The surface that this nanobody covers on CheW, a chemotaxis protein from cyanobacteria, is built mostly of β-strands, bordered by loops and a short stretch of helix. Exposed hydrophobic side chains lie there among polar and charged ones. All the structures and binding effects that follow come from computation, and none has been measured.

The target's sequence is: MTDSFEADLDSLALPDSSYFLTQVGRRRLAFPSTEIAEVMLVDRSQVLSLPFYQPSLLGVVHVQGQLVPLVTLQVLLEGASGVTREVFNAVQLNASSQLAGIALVIDQLVGNCTAEQLAQDSTIEPFNPEIVPADLWQPRRWIPLAV

The binder starts as: EVQLVESGGGLVQPGGSLRLSCAASGRTSSIALMAWFRQAPGQEREFVAGIIVDDGIPLYADSVRGRFTNSRDNSKNTLYLQMNSLRAEDTAVYYCAAQLDREGYLDYFPEAFDYWGQGTLVTVSS

In silico complex, binder last:
Amino acid sequence: MTDSFEADLDSLALPDSSYFLTQVGRRRLAFPSTEIAEVMLVDRSQVLSLPFYQPSLLGVVHVQGQLVPLVTLQVLLEGASGVTREVFNAVQLNASSQLAGIALVIDQLVGNCTAEQLAQDSTIEPFNPEIVPADLWQPRRWIPLAV
Amino acid sequence: EVQLVESGGGLVQPGGSLRLSCAASGRTSSIALMAWFRQAPGQEREFVAGIIVDDGIPLYADSVRGRFTNSRDNSKNTLYLQMNSLRAEDTAVYYCAAQLDREGYLDYFPEAFDYWGQGTLVTVSS
């Protein structure tokens, strides 16, 4: 069996729908695994809080010269609750997602499941990206300094 | 029932690169998370990077994000850590670790890992 070259993948691998399971407050949320770029391990001390944004925007972190907004899913889904850990988890979505570049704060990593398990277990809910308001994060254009 | 063997450590200059390997053998089908930890003298063991085995989703500590990259071979039994732009503070013994699939949560604290390799020394000379 050859390694994952494109032609061999078509003939040897059956697509498994796979979801990454997380815990957010009292909810178990499933994210399509193909939309996840990384699980970020965020140090709370690195979070830059921004006044006057919705409570669900925890703040931003710098990642390789870019500001990444951290959206607290528990606030969006269950109302007010704070992040209590000094290091916490966020799921950063990749370019194939409607929410590309945003990091979604979750409570805990659970594991994965198949699409069949998701369909059969009513305690697991698929993540709906529309719960994140479209205007939640509006990055400001930096103005060059006149020297 | 799982054995982990690291290799690839050595001496490198600041700004250099190394690639670590971790070969897993035994009953590897129940591994949910493979990870690299490191321990410098007088320090506690620190999570560096990991990969969720079934999905290939990477995890990185803040201190290494952008410089270190996880990968694995298609057999899913060998974890690699490509370390670029190495700094003196990266000097440590690097350990491979495996967390079995268990009821409950996955975690990146050392106590959550069931199996550990022997370690491989990385020295970045200043």

Residues are numbered sequentially along each chain, not by an antibody scheme. Every replacement is in the binder, and each mutant is compared with the baseline, the best design so far.

What happens to affinity when Asp55Thr and Pro58Trp are introduced into CDR2? Asp55 hydrogen-bonds to the target's Ser18, Ser33 and Asn112, while Pro58 rests on its Glu38 and makes a backbone hydrogen bond with its Val39. Predicted affinity falls sharply. The mutant has no reliable bound arrangement, so there are no new contacts to inspect, and either replacement could be responsible.

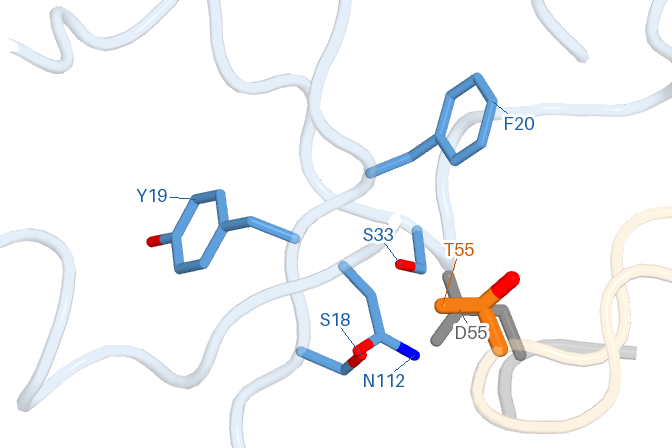
Asp55Thr, overlaid on the baseline pose near Ser18, Ser33 and Asn112, with the old side chain gray, the new one orange and target residues blue. Here and below, any dashes link polar atoms that lie close in one sampled model; the description keeps to bonds found in a majority of the models.

Are Pro58Tyr and Tyr105Leu likely to make the binder stickier? Pro58 sits at the target's Glu38 and Val39, and Tyr105, in CDR3, lies against its Gln23, Gln108 and Val110. No, the prediction is far less sticky. The binder cannot be placed with confidence. Losing the proline's rigidity or the tyrosine's flat ring might each explain this.

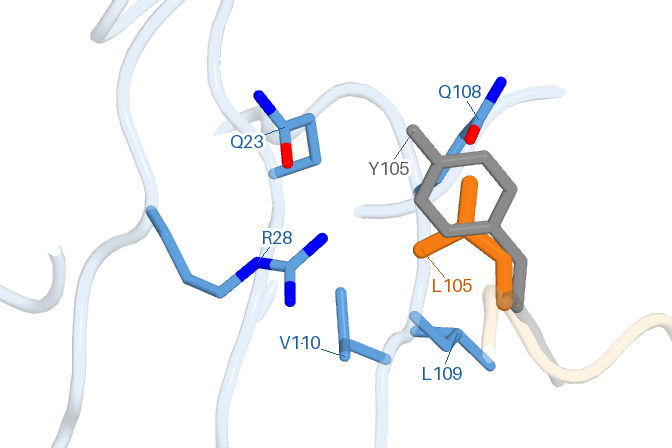
Tyr105Leu, overlaid on the baseline pose beside the target's Gln23, Gln108 and Val110.

Can you tell me if Pro58Lys alone compromises binding? The proline touches the target's negatively charged Glu38, and lysine is positive. Yes, predicted binding is badly compromised. No dependable complex emerges, despite the complementary charge. Proline restricts the backbone, so it probably holds this segment in shape for the hydrogen bond with the target's Val39.

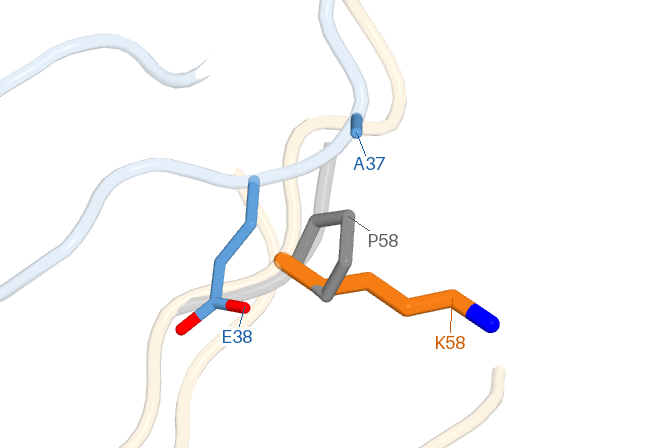
Pro58Lys, overlaid on the baseline pose next to the target's Ala37 and Glu38.

How does affinity respond to Ile57Phe with Asp107Trp? Ile57, in CDR2, nestles among the target's Phe20, Ile36 and Glu38, whereas Asp107, in CDR3, has no lasting contact. Computed affinity drops steeply. The binding geometry becomes uncertain. Both replacements add bulk, and either ring might crowd the interface or distort its own loop.

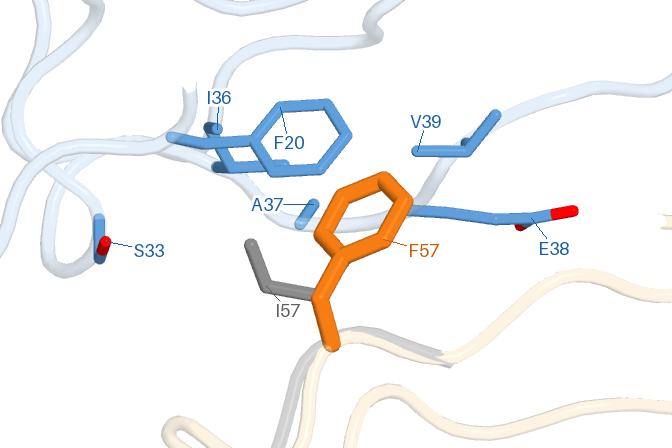
Ile57Phe, overlaid on the baseline pose among the target's Phe20, Ile36 and Glu38.

Would Ile52Trp and Pro58Arg make the binder stickier? Ile52, in CDR2, touches the target's Phe20, and Pro58 its Glu38 and Val39. No, it is expected to be much less sticky. Again no convincing pose appears. Arginine may fail to shape the backbone just as lysine seems to, which leaves the tryptophan's effect unknown.

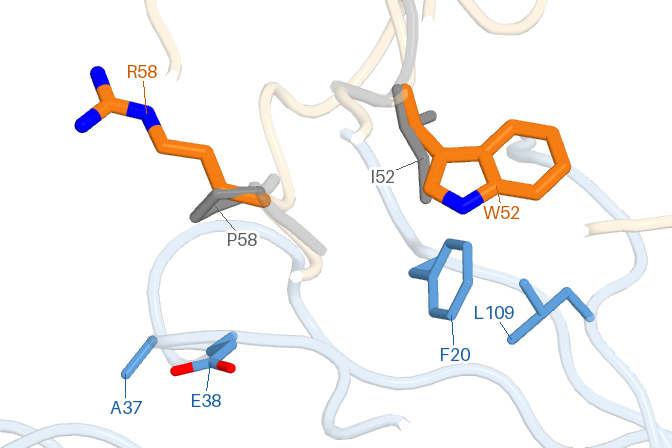
Pro58Arg and Ile52Trp, overlaid on the baseline pose near the target's Glu38 and Phe20.

Do Tyr105Phe and Tyr108Thr compromise binding? Tyr105 covers the target's Gln23, Gln108 and Val110. Tyr108, also in CDR3, touches its Leu41 and Asn89 and hydrogen-bonds to the latter. They don't; they strengthen predicted binding, and this mutant becomes the baseline.

Phe105 keeps the same three partners, so the hydroxyl seems dispensable, while Thr108 keeps only Leu41. The binder also shifts: its Tyr60 gains a backbone hydrogen bond with the target's Val39, its Pro58 reaches Ala37, and its Leu59 reaches Leu41. A smaller residue at 108 may let it settle closer to that strand, although neither replacement can be credited separately.

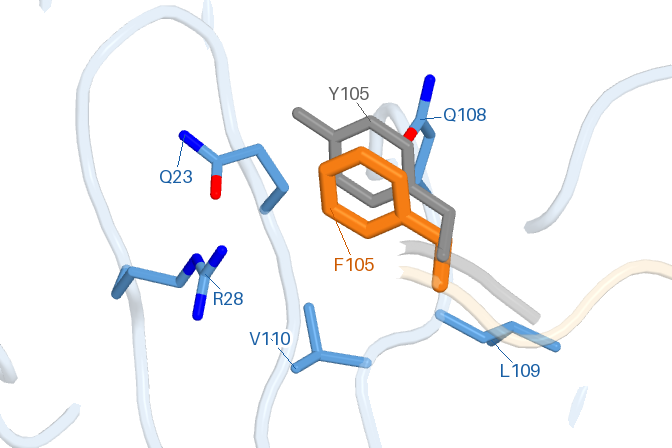
Tyr105Phe against the target's Gln23, Gln108 and Val110.

What happens to affinity when Asp55Pro is added? In the new baseline, Asp55 hydrogen-bonds to the target's Ser33 and Asn112. Predicted affinity rises, and the proline is carried forward with Phe105 and Thr108.

Pro55 lies against the target's Ser17, Phe20, Ser33 and Asn112, and the binder's Asp54 gains a hydrogen bond to Ser17, though the recent contacts from Pro58 to Ala37 and Leu59 to Leu41 lapse. A nonpolar ring plausibly suits Phe20, costs less to bury than a carboxylate, and steadies the loop.

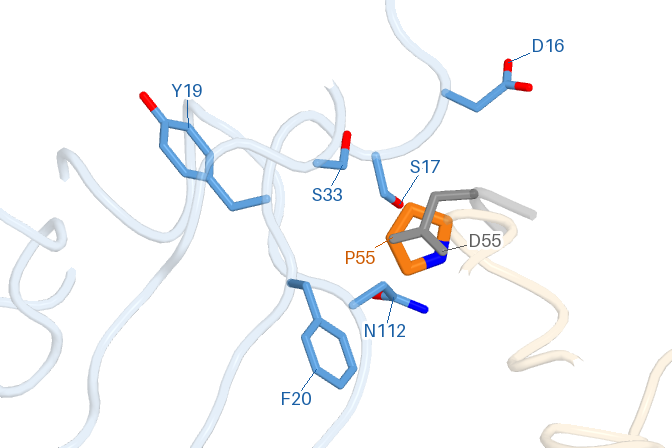
Asp55Pro among the target's Ser17, Phe20, Ser33 and Asn112.

Are Ile52Phe and Pro55His likely to make the binder stickier? Both existing residues touch the target's Phe20, and Pro55 also meets its Ser17, Ser33 and Asn112. No, stickiness is predicted to be about the same, so the baseline stays.

Phe52 extends from Phe20 to the target's Val39 and Leu109. His55 keeps Phe20, Ser33 and Asn112, and hydrogen-bonds to Asn112 and the backbone of Tyr19. The binder's Ile57 and Leu59 pick up the target's Ser33 and Met40, respectively, but its Asp54 loses the bond to Ser17. Gains and losses may simply cancel.

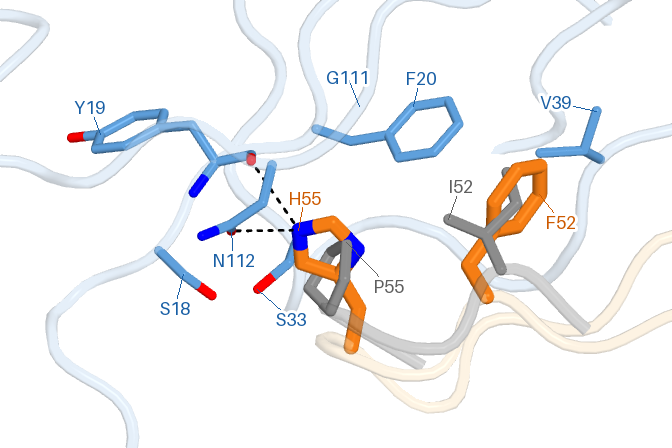
Pro55His and Ile52Phe near the target's Tyr19, Phe20, Val39 and Asn112.

Can you tell me if Phe105Leu with Asp107Asn compromises binding? Phe105 spans the target's Gln23, Gln108 and Val110, and Asp107 by now forms a salt bridge with its Arg85. Yes, modelled binding is severely compromised. Leu105 reaches only Gln108, and the neutral Asn107 finds no stable partner. Reduced packing and the missing charge pair could both contribute.

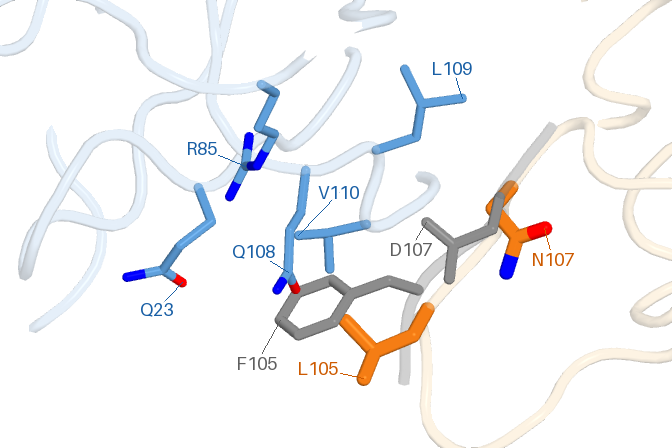
Phe105Leu and Asp107Asn with the target's Gln23, Arg85, Gln108 and Val110.

Where does affinity go with Ile52Lys and Pro58Ile? Ile52 leans on the target's Phe20, and Pro58 adjoins its Glu38 and Val39. Predicted affinity falls a long way. No trustworthy pose is found. Lysine brings a charge to a hydrophobic contact, and isoleucine, though nonpolar, lacks proline's backbone constraint. Either could be enough.

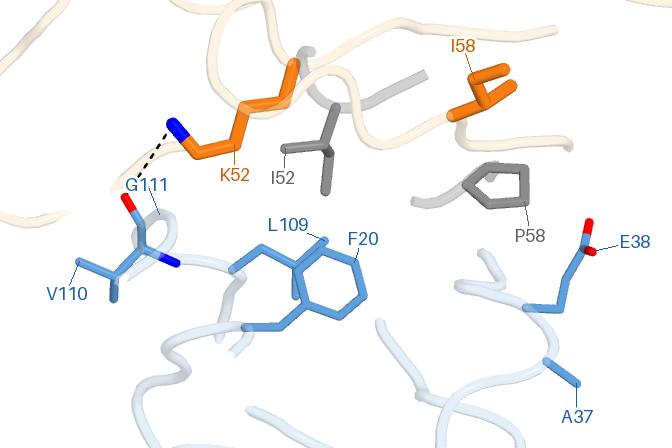
Pro58Ile and Ile52Lys near the target's Glu38, Phe20 and Leu109.

Is Phe105Leu by itself likely to make the binder stickier? The ring it replaces contacts the target's Gln23, Gln108 and Val110. No, the computation says less sticky. Leucine again holds only Gln108, suggesting that this patch needs a broad, flat side chain. The loss is milder than it was alongside Asp107Asn, which implies that the salt bridge to the target's Arg85 matters too.

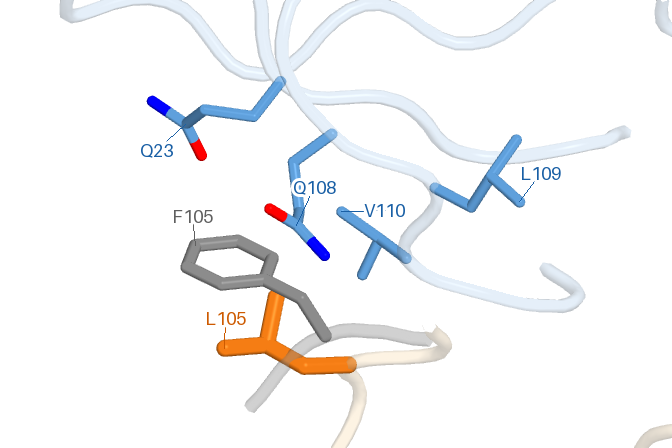
Phe105Leu beside the target's Gln23, Gln108 and Val110.

Does Asp54Tyr compromise binding? Asp54, in CDR2, hydrogen-bonds to the target's Ser17 and also touches its Asn112. Yes, binding is predicted to weaken. Tyr54 retains only Asn112, the pose moves, and the binder's Pro55 loses Ser17 as well. A short hydrogen-bond acceptor appears to fit this polar rim better than a large ring.

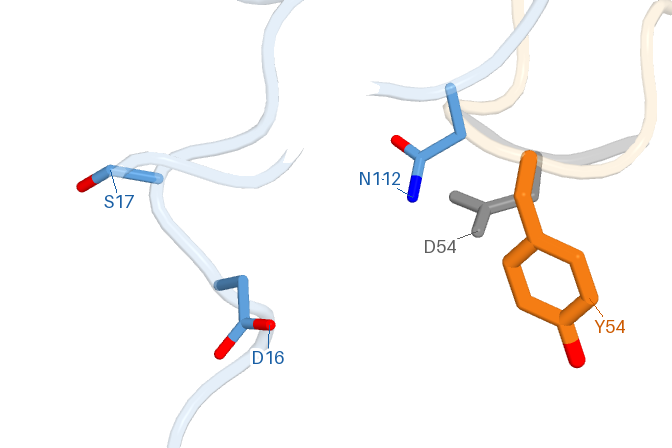
Asp54Tyr near the target's Asp16, Ser17 and Asn112.

What happens to affinity with Asp54Phe and Thr108Gly? Asp54 engages the target's Ser17 and Asn112, and Thr108 rests on its Leu41. Computed affinity falls heavily. The complex is too uncertain to show contacts. Phenylalanine's side chain cannot hydrogen-bond to Ser17, while glycine offers none for Leu41 and may loosen CDR3, so the blame cannot be divided.

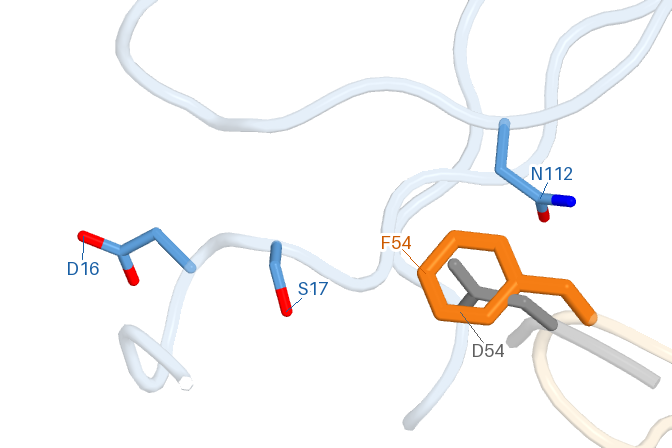
Asp54Phe near the target's Asp16, Ser17 and Asn112.

Might Asp54Tyr together with Phe105His make the binder stickier? Asp54 contacts the target's Ser17 and Asn112, and Phe105 its Gln23, Gln108 and Val110. No, it is expected to be less sticky.

Tyr54 touches the target's Pro15 and Asn112, but the pose shifts and both it and Pro55 are left without Ser17. The smaller, more polar His105 only grazes the target's Gln108, Leu109 and Val110. Since Asp54Tyr alone already lowers predicted affinity, the histidine's share is unclear.

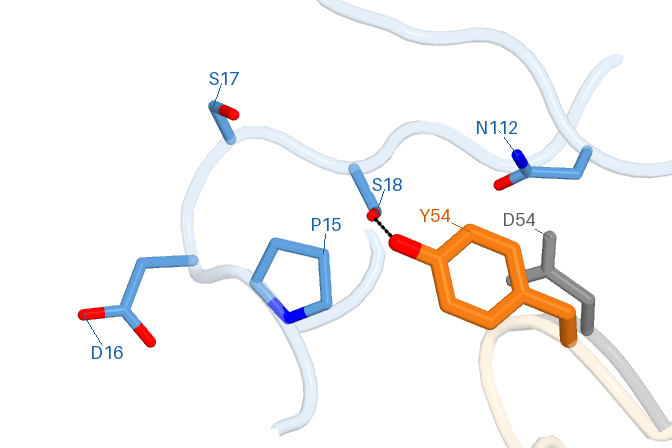
Asp54Tyr with the target's Pro15, Ser17 and Asn112.

Can you tell me if Leu106Val compromises binding? Leu106, in CDR3, makes a backbone hydrogen bond with the target's Leu109. Yes, predicted binding suffers. Val106 keeps that bond and adds side-chain contact with Leu109, and the binder's Val53 now touches the target's Leu12, so the contacts do not explain the loss. Perhaps branching so close to the backbone strains the loop.

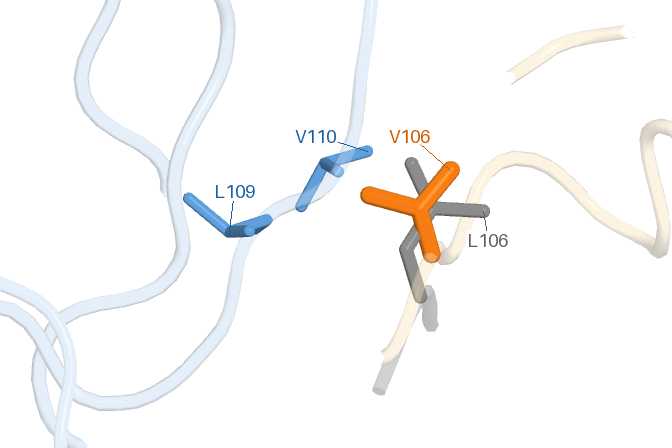
Leu106Val beside the target's Leu109 and Val110.

What becomes of affinity when Pro55Arg and Thr108Ser are introduced? Pro55 sits among the target's Ser17, Phe20, Ser33 and Asn112, and Thr108 touches its Leu41. Predicted affinity drops sharply. The mutant has no credible placement. A long, charged arginine may not fit where the compact proline and histidine rings do, and serine lacks threonine's methyl group, but their effects cannot be separated.

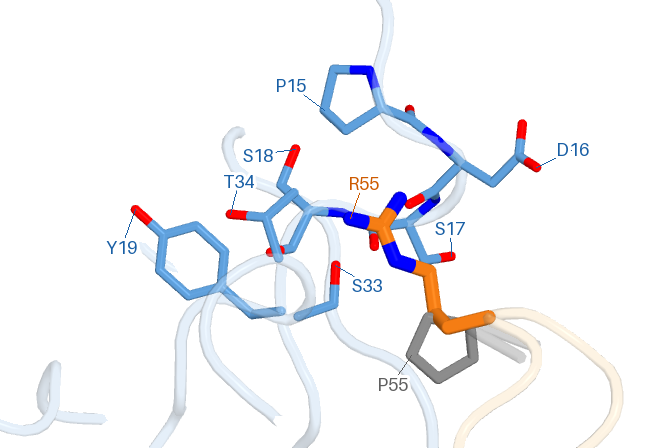
Pro55Arg, overlaid on the baseline pose near the target's Ser17, Tyr19 and Ser33.

The best design overall therefore carries Asp55Pro, Tyr105Phe and Tyr108Thr. It is predicted to bind far better than the starting nanobody, and its interface is modelled with confidence.

Its sequence is: EVQLVESGGGLVQPGGSLRLSCAASGRTSSIALMAWFRQAPGQEREFVAGIIVDPGIPLYADSVRGRFTNSRDNSKNTLYLQMNSLRAEDTAVYYCAAQLDREGFLDTFPEAFDYWGQGTLVTVSS

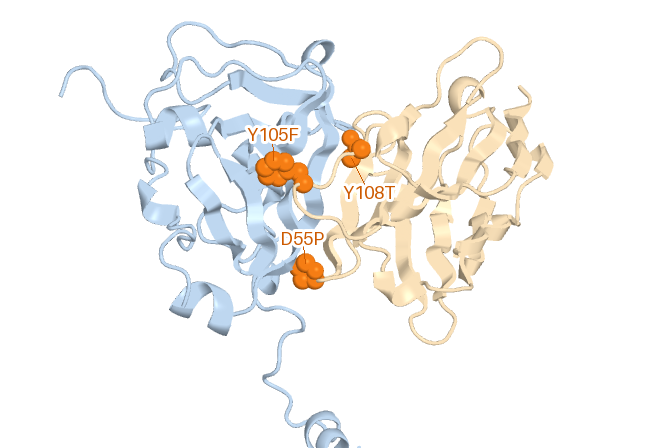
The whole final complex, with the target pale blue, the binder pale orange and the side chains that differ from the start as orange spheres.

So what does this target want from a binder? The predictions favor backbone pairing along its strands: binder residues 58, 60 and 62 with the target's Val39 and Leu41, and binder residue 106 with its Leu109. The framework supports this, with Phe47 on the target's Leu41 and Arg65 in a salt bridge with its Glu38.

In CDR2, they favor a hydrophobic residue at 52 and a compact ring at 55, both against the target's Phe20, with aspartate at 54 for its Ser17. Ile57 covers the target's Ile36, and position 58 is best left as proline, since every mutant without it loses a reliable pose, although only lysine is tested alone.

In CDR3, they favor phenylalanine at 105 across the target's Gln23, Gln108 and Val110, leucine at 106, a negative charge at 107 for its Arg85, and threonine at 108 against its Leu41.

They argue against a bulky aromatic at 54, leucine at 105 and valine at 106. On evidence from paired replacements only, long charged side chains at 52 or 55 and anything smaller than threonine at 108 also look best avoided.